# Substitutions in a helical minibinder against a transcriptional regulator

The target is a transcriptional regulator, or possibly one domain of it, and the binder is a 65-residue miniprotein.

Target sequence: MIPTIRIIPRDVVAEKLAIAPAVLIRYEDRGLVHAVREGDVEGYSPTEVRRIWTILSFQRDLGINLAGVETILKLRDQMAQVHRRLDSFTRELRDLIERDSGSDFDSGSDVETDA

Starting design: PSIPELFARARRAYEEADSPGDDPLDDALVELMFAVRASGDPALIREALRLEYPATQGLPESRRR

Here is the predicted structure of the unmutated complex.
């Protein structure tokens, strides 16, 4: 058995969320979510289903239009990216402290930042 | 499994996850998300959304709990 990309078929996701499949196609066309194809079946990973559910909930339960939802998701992605950079920076500081405390200096070690 | 149990599993999965995209976390949340949507209960949907997006507590729909 090949290790699965666990795919929930688009029709199943639409049924579980009580929406027309066209809604999911619209999310895909906007680049908000990405379908995965296995054979003749197109569907979504569990990660993408979480995104779909979130998008639908923002629209239907909080009344945020789709452009607003897109902005929220981009900000969440930016915040996650900032969090990863802070985590990386914290690790770098600990490395510098540990080098100063108990390990030899390693000349030529330098951080290049390319945005 | 009951919705309260699904919430407990989701909260535990969040506590144990090293990253937002862990497979066990994804599985627990998808199961919860489908269940609360099927229930049609706006309060349960809002509570599940709060797990994903704590900042949504201050929005117009989150006044009850």
């Amino acid at each position: 058995m090949i290790p699965t990309i666990r795919i929930i078929p688009r029709d199943v996701v639409a049924e579980k969320l009580a929406i027309a499949p066209a809604v999911l196609i619209r999310y895909e066309d906007r680049g908000l979510v990405h379908a995965v194809r296995e054979g003749d079946v197109e569907g979504y990973s569990p990660t993408e289903v979480r995104r779909i559910w979130t998008i639908l909930s923002f629209q239907r339960d909080l009344g945020i239009n789709l452009a607003g939802v897109e902005t929220i998701l981009k900000l969440r992605d930016q915040m996650a990216q900032v969090h990863r950079r802070l985590d990386s920076f914290t690790r770098e500081l600990r490395d510098l402290i540990e080098r100063d405390s108990g390990s030899d200096f390693d000349s030529g070690s330098d951080v290049e930042t390319d945005a | 499994p009951s919705i309260p149990e699904l919430f407990a599993r989701a909260r535990r999965a969040y506590e144990e996850a090293d990253s937002p995209g862990d497979d066990p976390l994804d599985d627990a949340l998808v199961e919860l998300m489908f269940a609360v949507r099927a229930s049609g209960d706006p309060a349960l949907i809002r509570e599940a959304l709060r797990l994903e997006y704590p900042a949504t507590q201050g929005l117009p729909e989150s006044r009850r709990r």

The binder sits on the target mainly through its second and third helices. Helix 2 runs from the target's P46, T47 and R50 across to its K16 and L17, while helix 3 lies over the target's W53 and F58. A prediction of the interface underlies every effect reported here, so structures and outcomes are computed, not measured.

Each variant adds one substitution to the reference, meaning the best design so far, which to begin with is the starting design. Substituted positions always belong to the binder.

## The nonpolar face of helix 2

The first variant is F to V at position 34, where the phenyl ring rests against the target's K16, L17 and V49. The predicted verdict is strongly detrimental. Valine keeps only the contact with K16, and the binder shifts, gaining some packing elsewhere but losing hydrogen bonds from its Y14 and the backbone of its P20 to target R50. Valine is probably too short to span this patch.

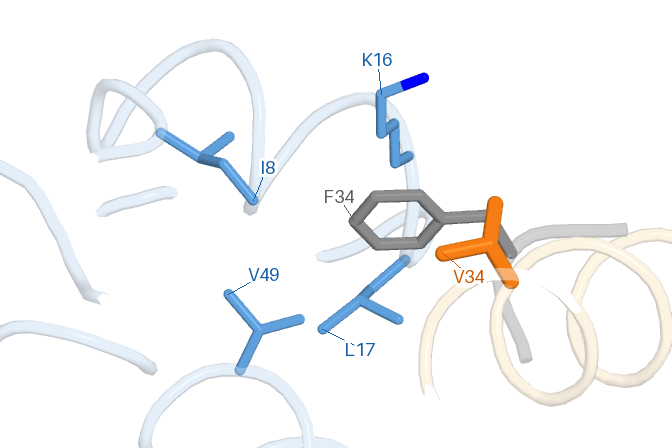
F to V at position 34 beside target I8, K16, L17 and V49, with the old side chain gray, the new one orange and target residues blue. Throughout, dashed lines are the polar contacts of just the one model drawn; a bond that most other predictions lack is treated as absent in the text.

Next is F to Q at position 34, replacing the same ring on target K16, L17 and V49. The modelled interface is much less stable, and no reliable pose emerges. Glutamine has more reach than valine but ends in a polar amide, so the two results together suggest that the site needs both bulk and nonpolar surface.

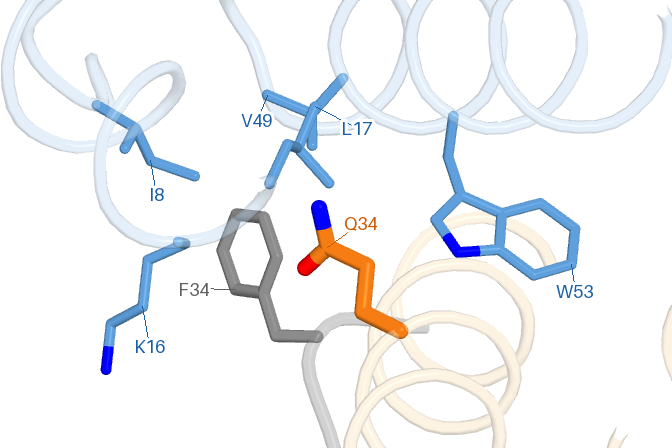
F to Q at position 34, with the variant laid onto the earlier design's pose, near target I8, K16, L17, V49 and W53.

A helical turn earlier, V to G at position 30 removes a side chain that nestles against target P46 and V49. The prediction: a far worse binder, with no trustworthy placement on the target. Glycine likely leaves a gap, and its flexibility may also weaken the helix.

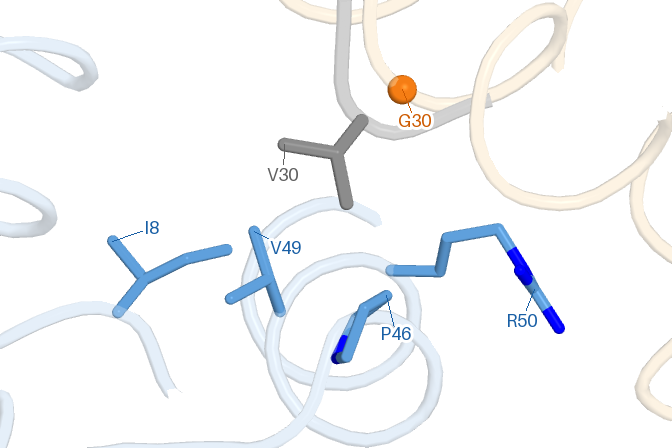
V to G at position 30, with target I8, P46, V49 and R50.

## The tail and the surroundings of target W53 and R50

E to D at position 61 shortens a residue in the binder's tail that has no consistent contact with the target. The computed effect is inconsequential. The aspartate only grazes the target's own D61, so there is probably little to gain or lose.

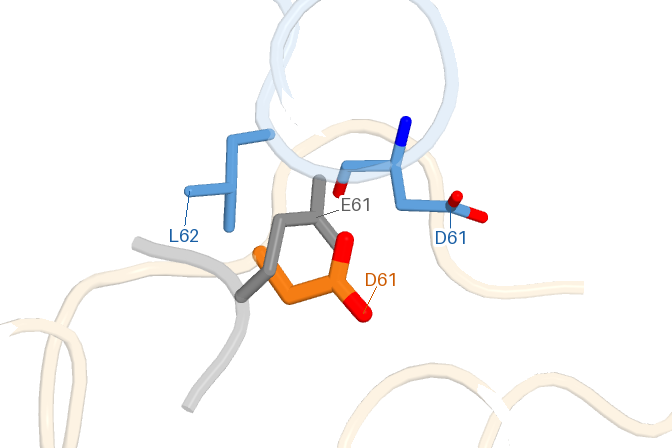
E to D at binder position 61, near the target's D61 and L62.

V to N at position 36 changes a helix 2 residue that leans on target W53. The interface is predicted to be less stable. Asparagine hardly reaches the tryptophan, the pose moves, and the binder's Y14 and P20 lose their hydrogen bonds to target R50. An amide is likely a poorer neighbour for the indole ring than valine's methyl groups.

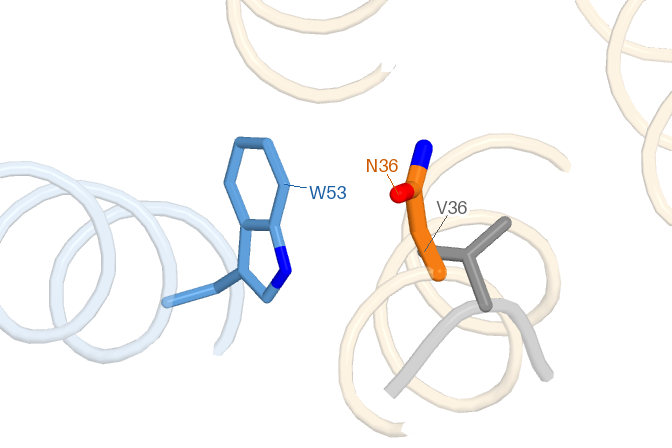
V to N at position 36, next to target W53.

L to V at position 59 alters another tail residue with no lasting hold on the target. Expected result: essentially no change in binding. Valine finds no partner either. The hydrogen bond from binder Y14 to target R50 disappears, a first hint that it is dispensable.

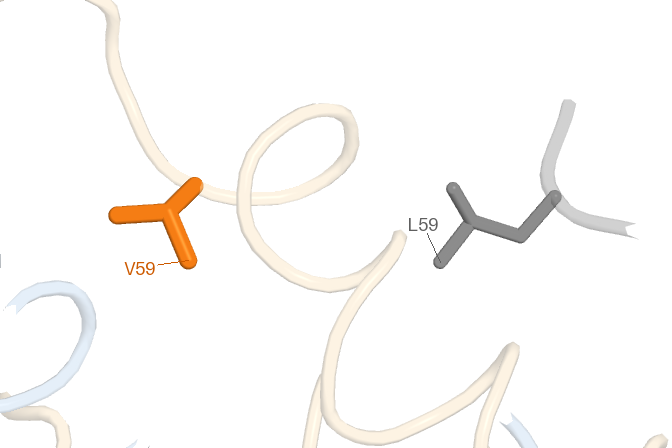
L to V at position 59, with the old binder laid onto the new pose and no target residue close enough to draw.

Y to W at position 14, in helix 1, replaces the tyrosine that makes that bond to target R50. This substitution is predicted to be inconsequential. Tryptophan just brushes R50, and binder Y53 also loses its hydrogen bond to target R76. Neither bond seems essential, perhaps because exposed polar groups can bond to water instead.

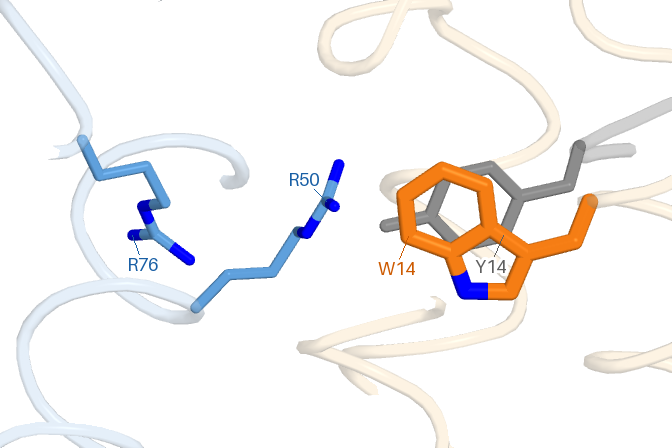
Y to W at position 14, with target R50 and R76.

V to F at position 36 returns to the valine lying against target W53. The interface is modelled as far less stable, and the binder has no dependable pose. A phenyl ring may simply not fit. Taken with the asparagine result, this points to a small nonpolar side chain here.

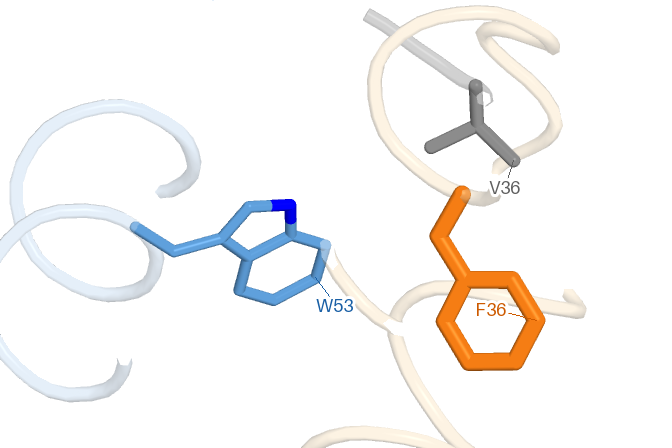
V to F at position 36, next to target W53.

## The start of helix 2 and the loop before it

D to Q at position 23 neutralizes an aspartate that only skims target R6. Predicted outcome: about the same binding. Glutamine lightly touches target T4 and R6, and the pose shifts. Binder T56 gains a hydrogen bond to target R76, while contacts from binder Y14, V36 and L49 drop out. The charge at this edge position appears to matter little.

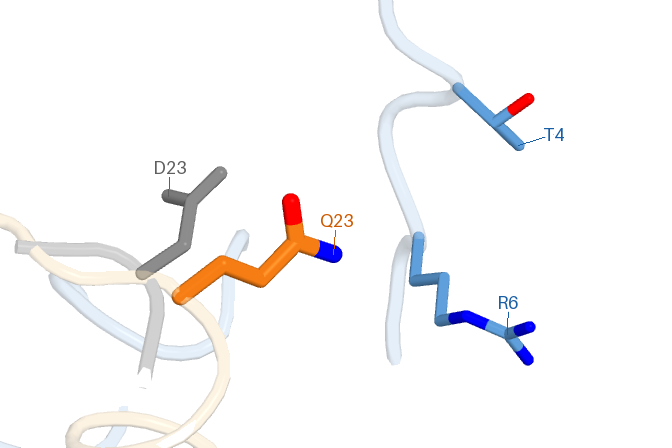
D to Q at position 23, near target T4 and R6.

P to E at position 20 changes a loop residue whose backbone hydrogen bonds to target R50. The computed verdict is neutral. That bond gives way to a glancing contact with target R84, which suggests that the loop is not an important anchor.

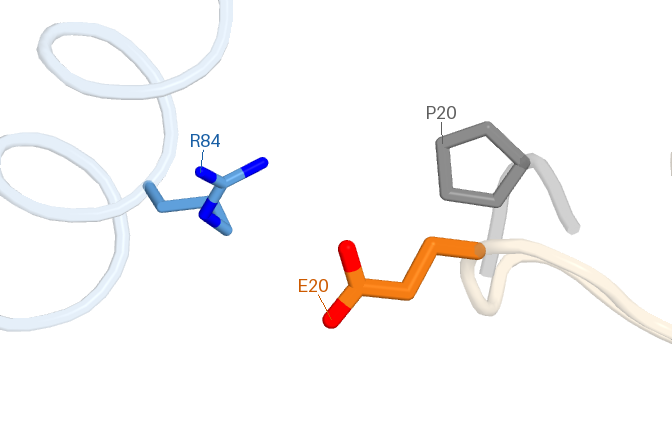
P to E at position 20, near target R84.

## Helix 2 along target R50 and S57

D to H at position 26 replaces an aspartate that sits against target P46, T47 and R50, hydrogen bonding to T47 and forming a salt bridge with R50. The predicted interface is much less stable, with no convincing pose. The imidazole ring may be too bulky for this spot or unable to match the aspartate's bonding geometry.

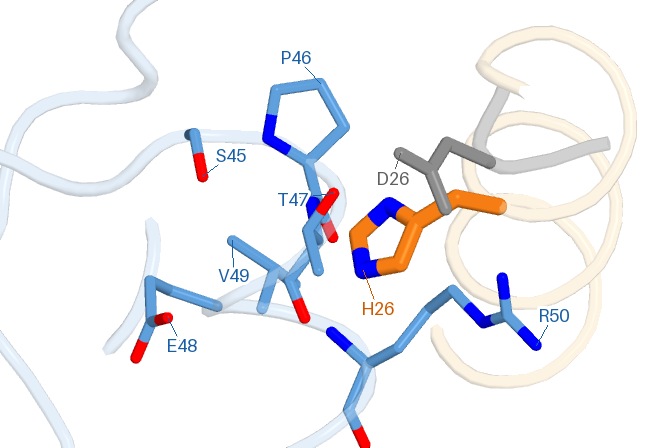
D to H at position 26, with the variant laid onto the earlier design's pose, among target residues including P46, T47 and R50.

R to V at position 37 removes an arginine with several roles. It lies along target L17 and L56, hydrogen bonds to S57 and forms a salt bridge with D61, though it also comes near the like charge of R60. The prediction: a much worse binder. Valine touches target L17 and W53 but makes neither polar interaction, and binder M33, V36 and A48 lose contacts with W53. Arginine's long stem and charged tip are apparently worth more than any relief from repulsion.

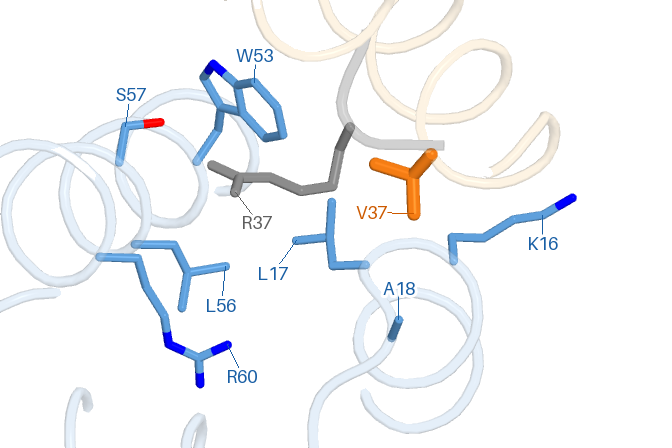
R to V at position 37, with target residues including L17, W53, L56, S57 and R60.

D to N at position 26 revisits the aspartate that engages target P46, T47 and R50. The predicted verdict is beneficial, and this variant becomes the reference. Asparagine still rests on P46 and bonds to T47, and it meets R50 with a hydrogen bond in place of the salt bridge. Binder Y14 again loses its bond to R50.

Size and hydrogen bonding thus seem to count for more than charge here. A neutral amide may be cheaper to shield from water than a carboxylate, and binder E52 already offers R50 a countercharge, but the contacts alone do not establish why it helps.

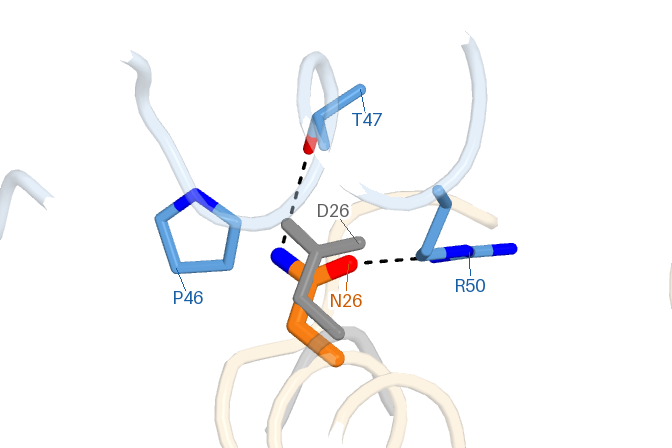
D to N at position 26, with target P46, T47 and R50.

## Helix 3 and the patch near target P46 and R6

On the N26 background, P to R at position 54 replaces a helix 3 proline with no regular target contact. The interface is predicted to be more stable, so the reference now carries both N26 and R54. Arginine makes no steady contact either, and binder Y53 comes off target F58, so the contacts do not explain the gain. Proline lacks the backbone NH that helical hydrogen bonding needs, and replacing it may give a better-formed helix.

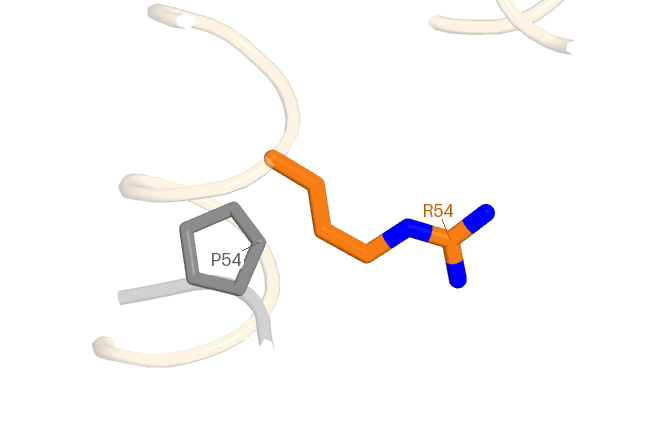
P to R at position 54, with no target residue close enough to draw.

N to Y at position 26 replaces the amide that rests on target P46 and bonds to T47 and R50. Expected result: a far worse binder. Tyrosine lies against P46 and R50 but makes neither hydrogen bond, and binder P20 loses its backbone bond to R50. New contacts from binder E52 and Q57 do not compensate. As with histidine, a ring seems a poor match for a site suited to a short polar side chain.

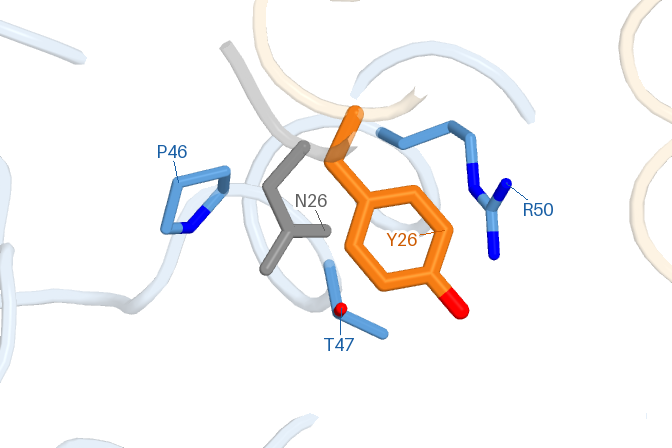
N to Y at position 26, with target P46, T47 and R50.

D to E at position 27 lengthens the aspartate that forms a salt bridge with target R6. The computed effect is negligible. Glutamate makes only marginal contact with R6, so this bridge probably contributes little, and the reference keeps D27.

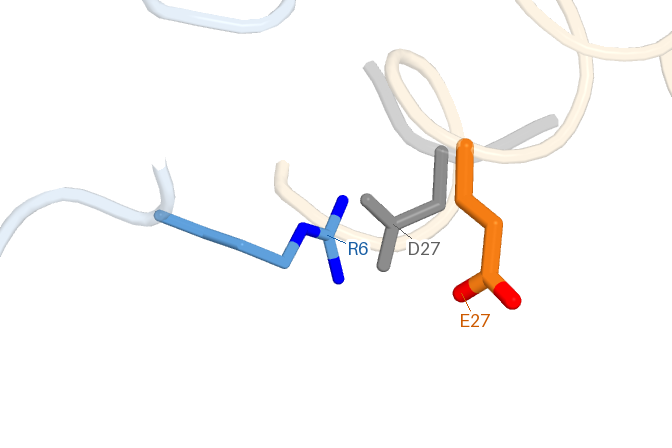
D to E at position 27, next to target R6.

## What this target wants

The best design overall carries D to N at position 26 and P to R at position 54. It has a confidently modelled interface and is predicted to bind better than the starting design.

Final design: PSIPELFARARRAYEEADSPGDDPLNDALVELMFAVRASGDPALIREALRLEYRATQGLPESRRR

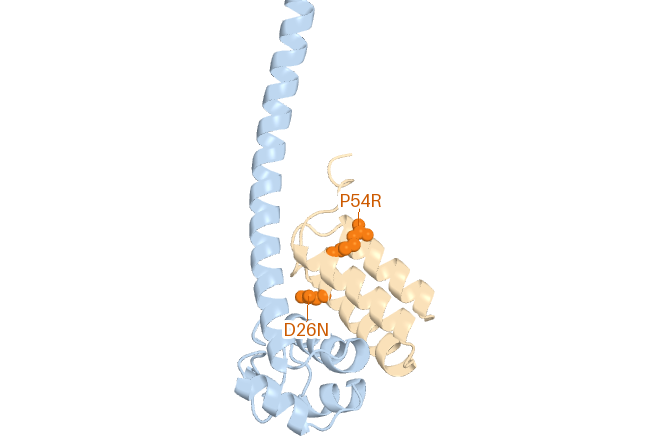
The whole final complex, with the target pale blue, the binder pale orange and the side chains that differ from the start as orange spheres.

The predictions favor a binder anchored by helix 2. Position 26 wants a short hydrogen-bonding side chain for target T47 and R50, with asparagine ahead of aspartate. Position 30 wants nonpolar packing on target P46 and V49, and position 34 a large hydrophobic group across target K16, L17 and V49. Position 36 does best with the small valine, although its contact with target W53 does not persist in the final model. Position 37 favors the long, positive arginine that reaches target S57 and D61.

Binder L29, M33, I45, A48, L49 and E52 complete the cover of target R50 and W53, but their preferences are untested. Arginine is favored over proline at position 54, possibly for the sake of the helix. Positions 14, 20, 23, 27, 59 and 61 each tolerate the one substitution tried.

The predictions argue against rings at 26 and 36, glycine at 30, a small side chain at 34 or 37, and polar amides at 34 or 36.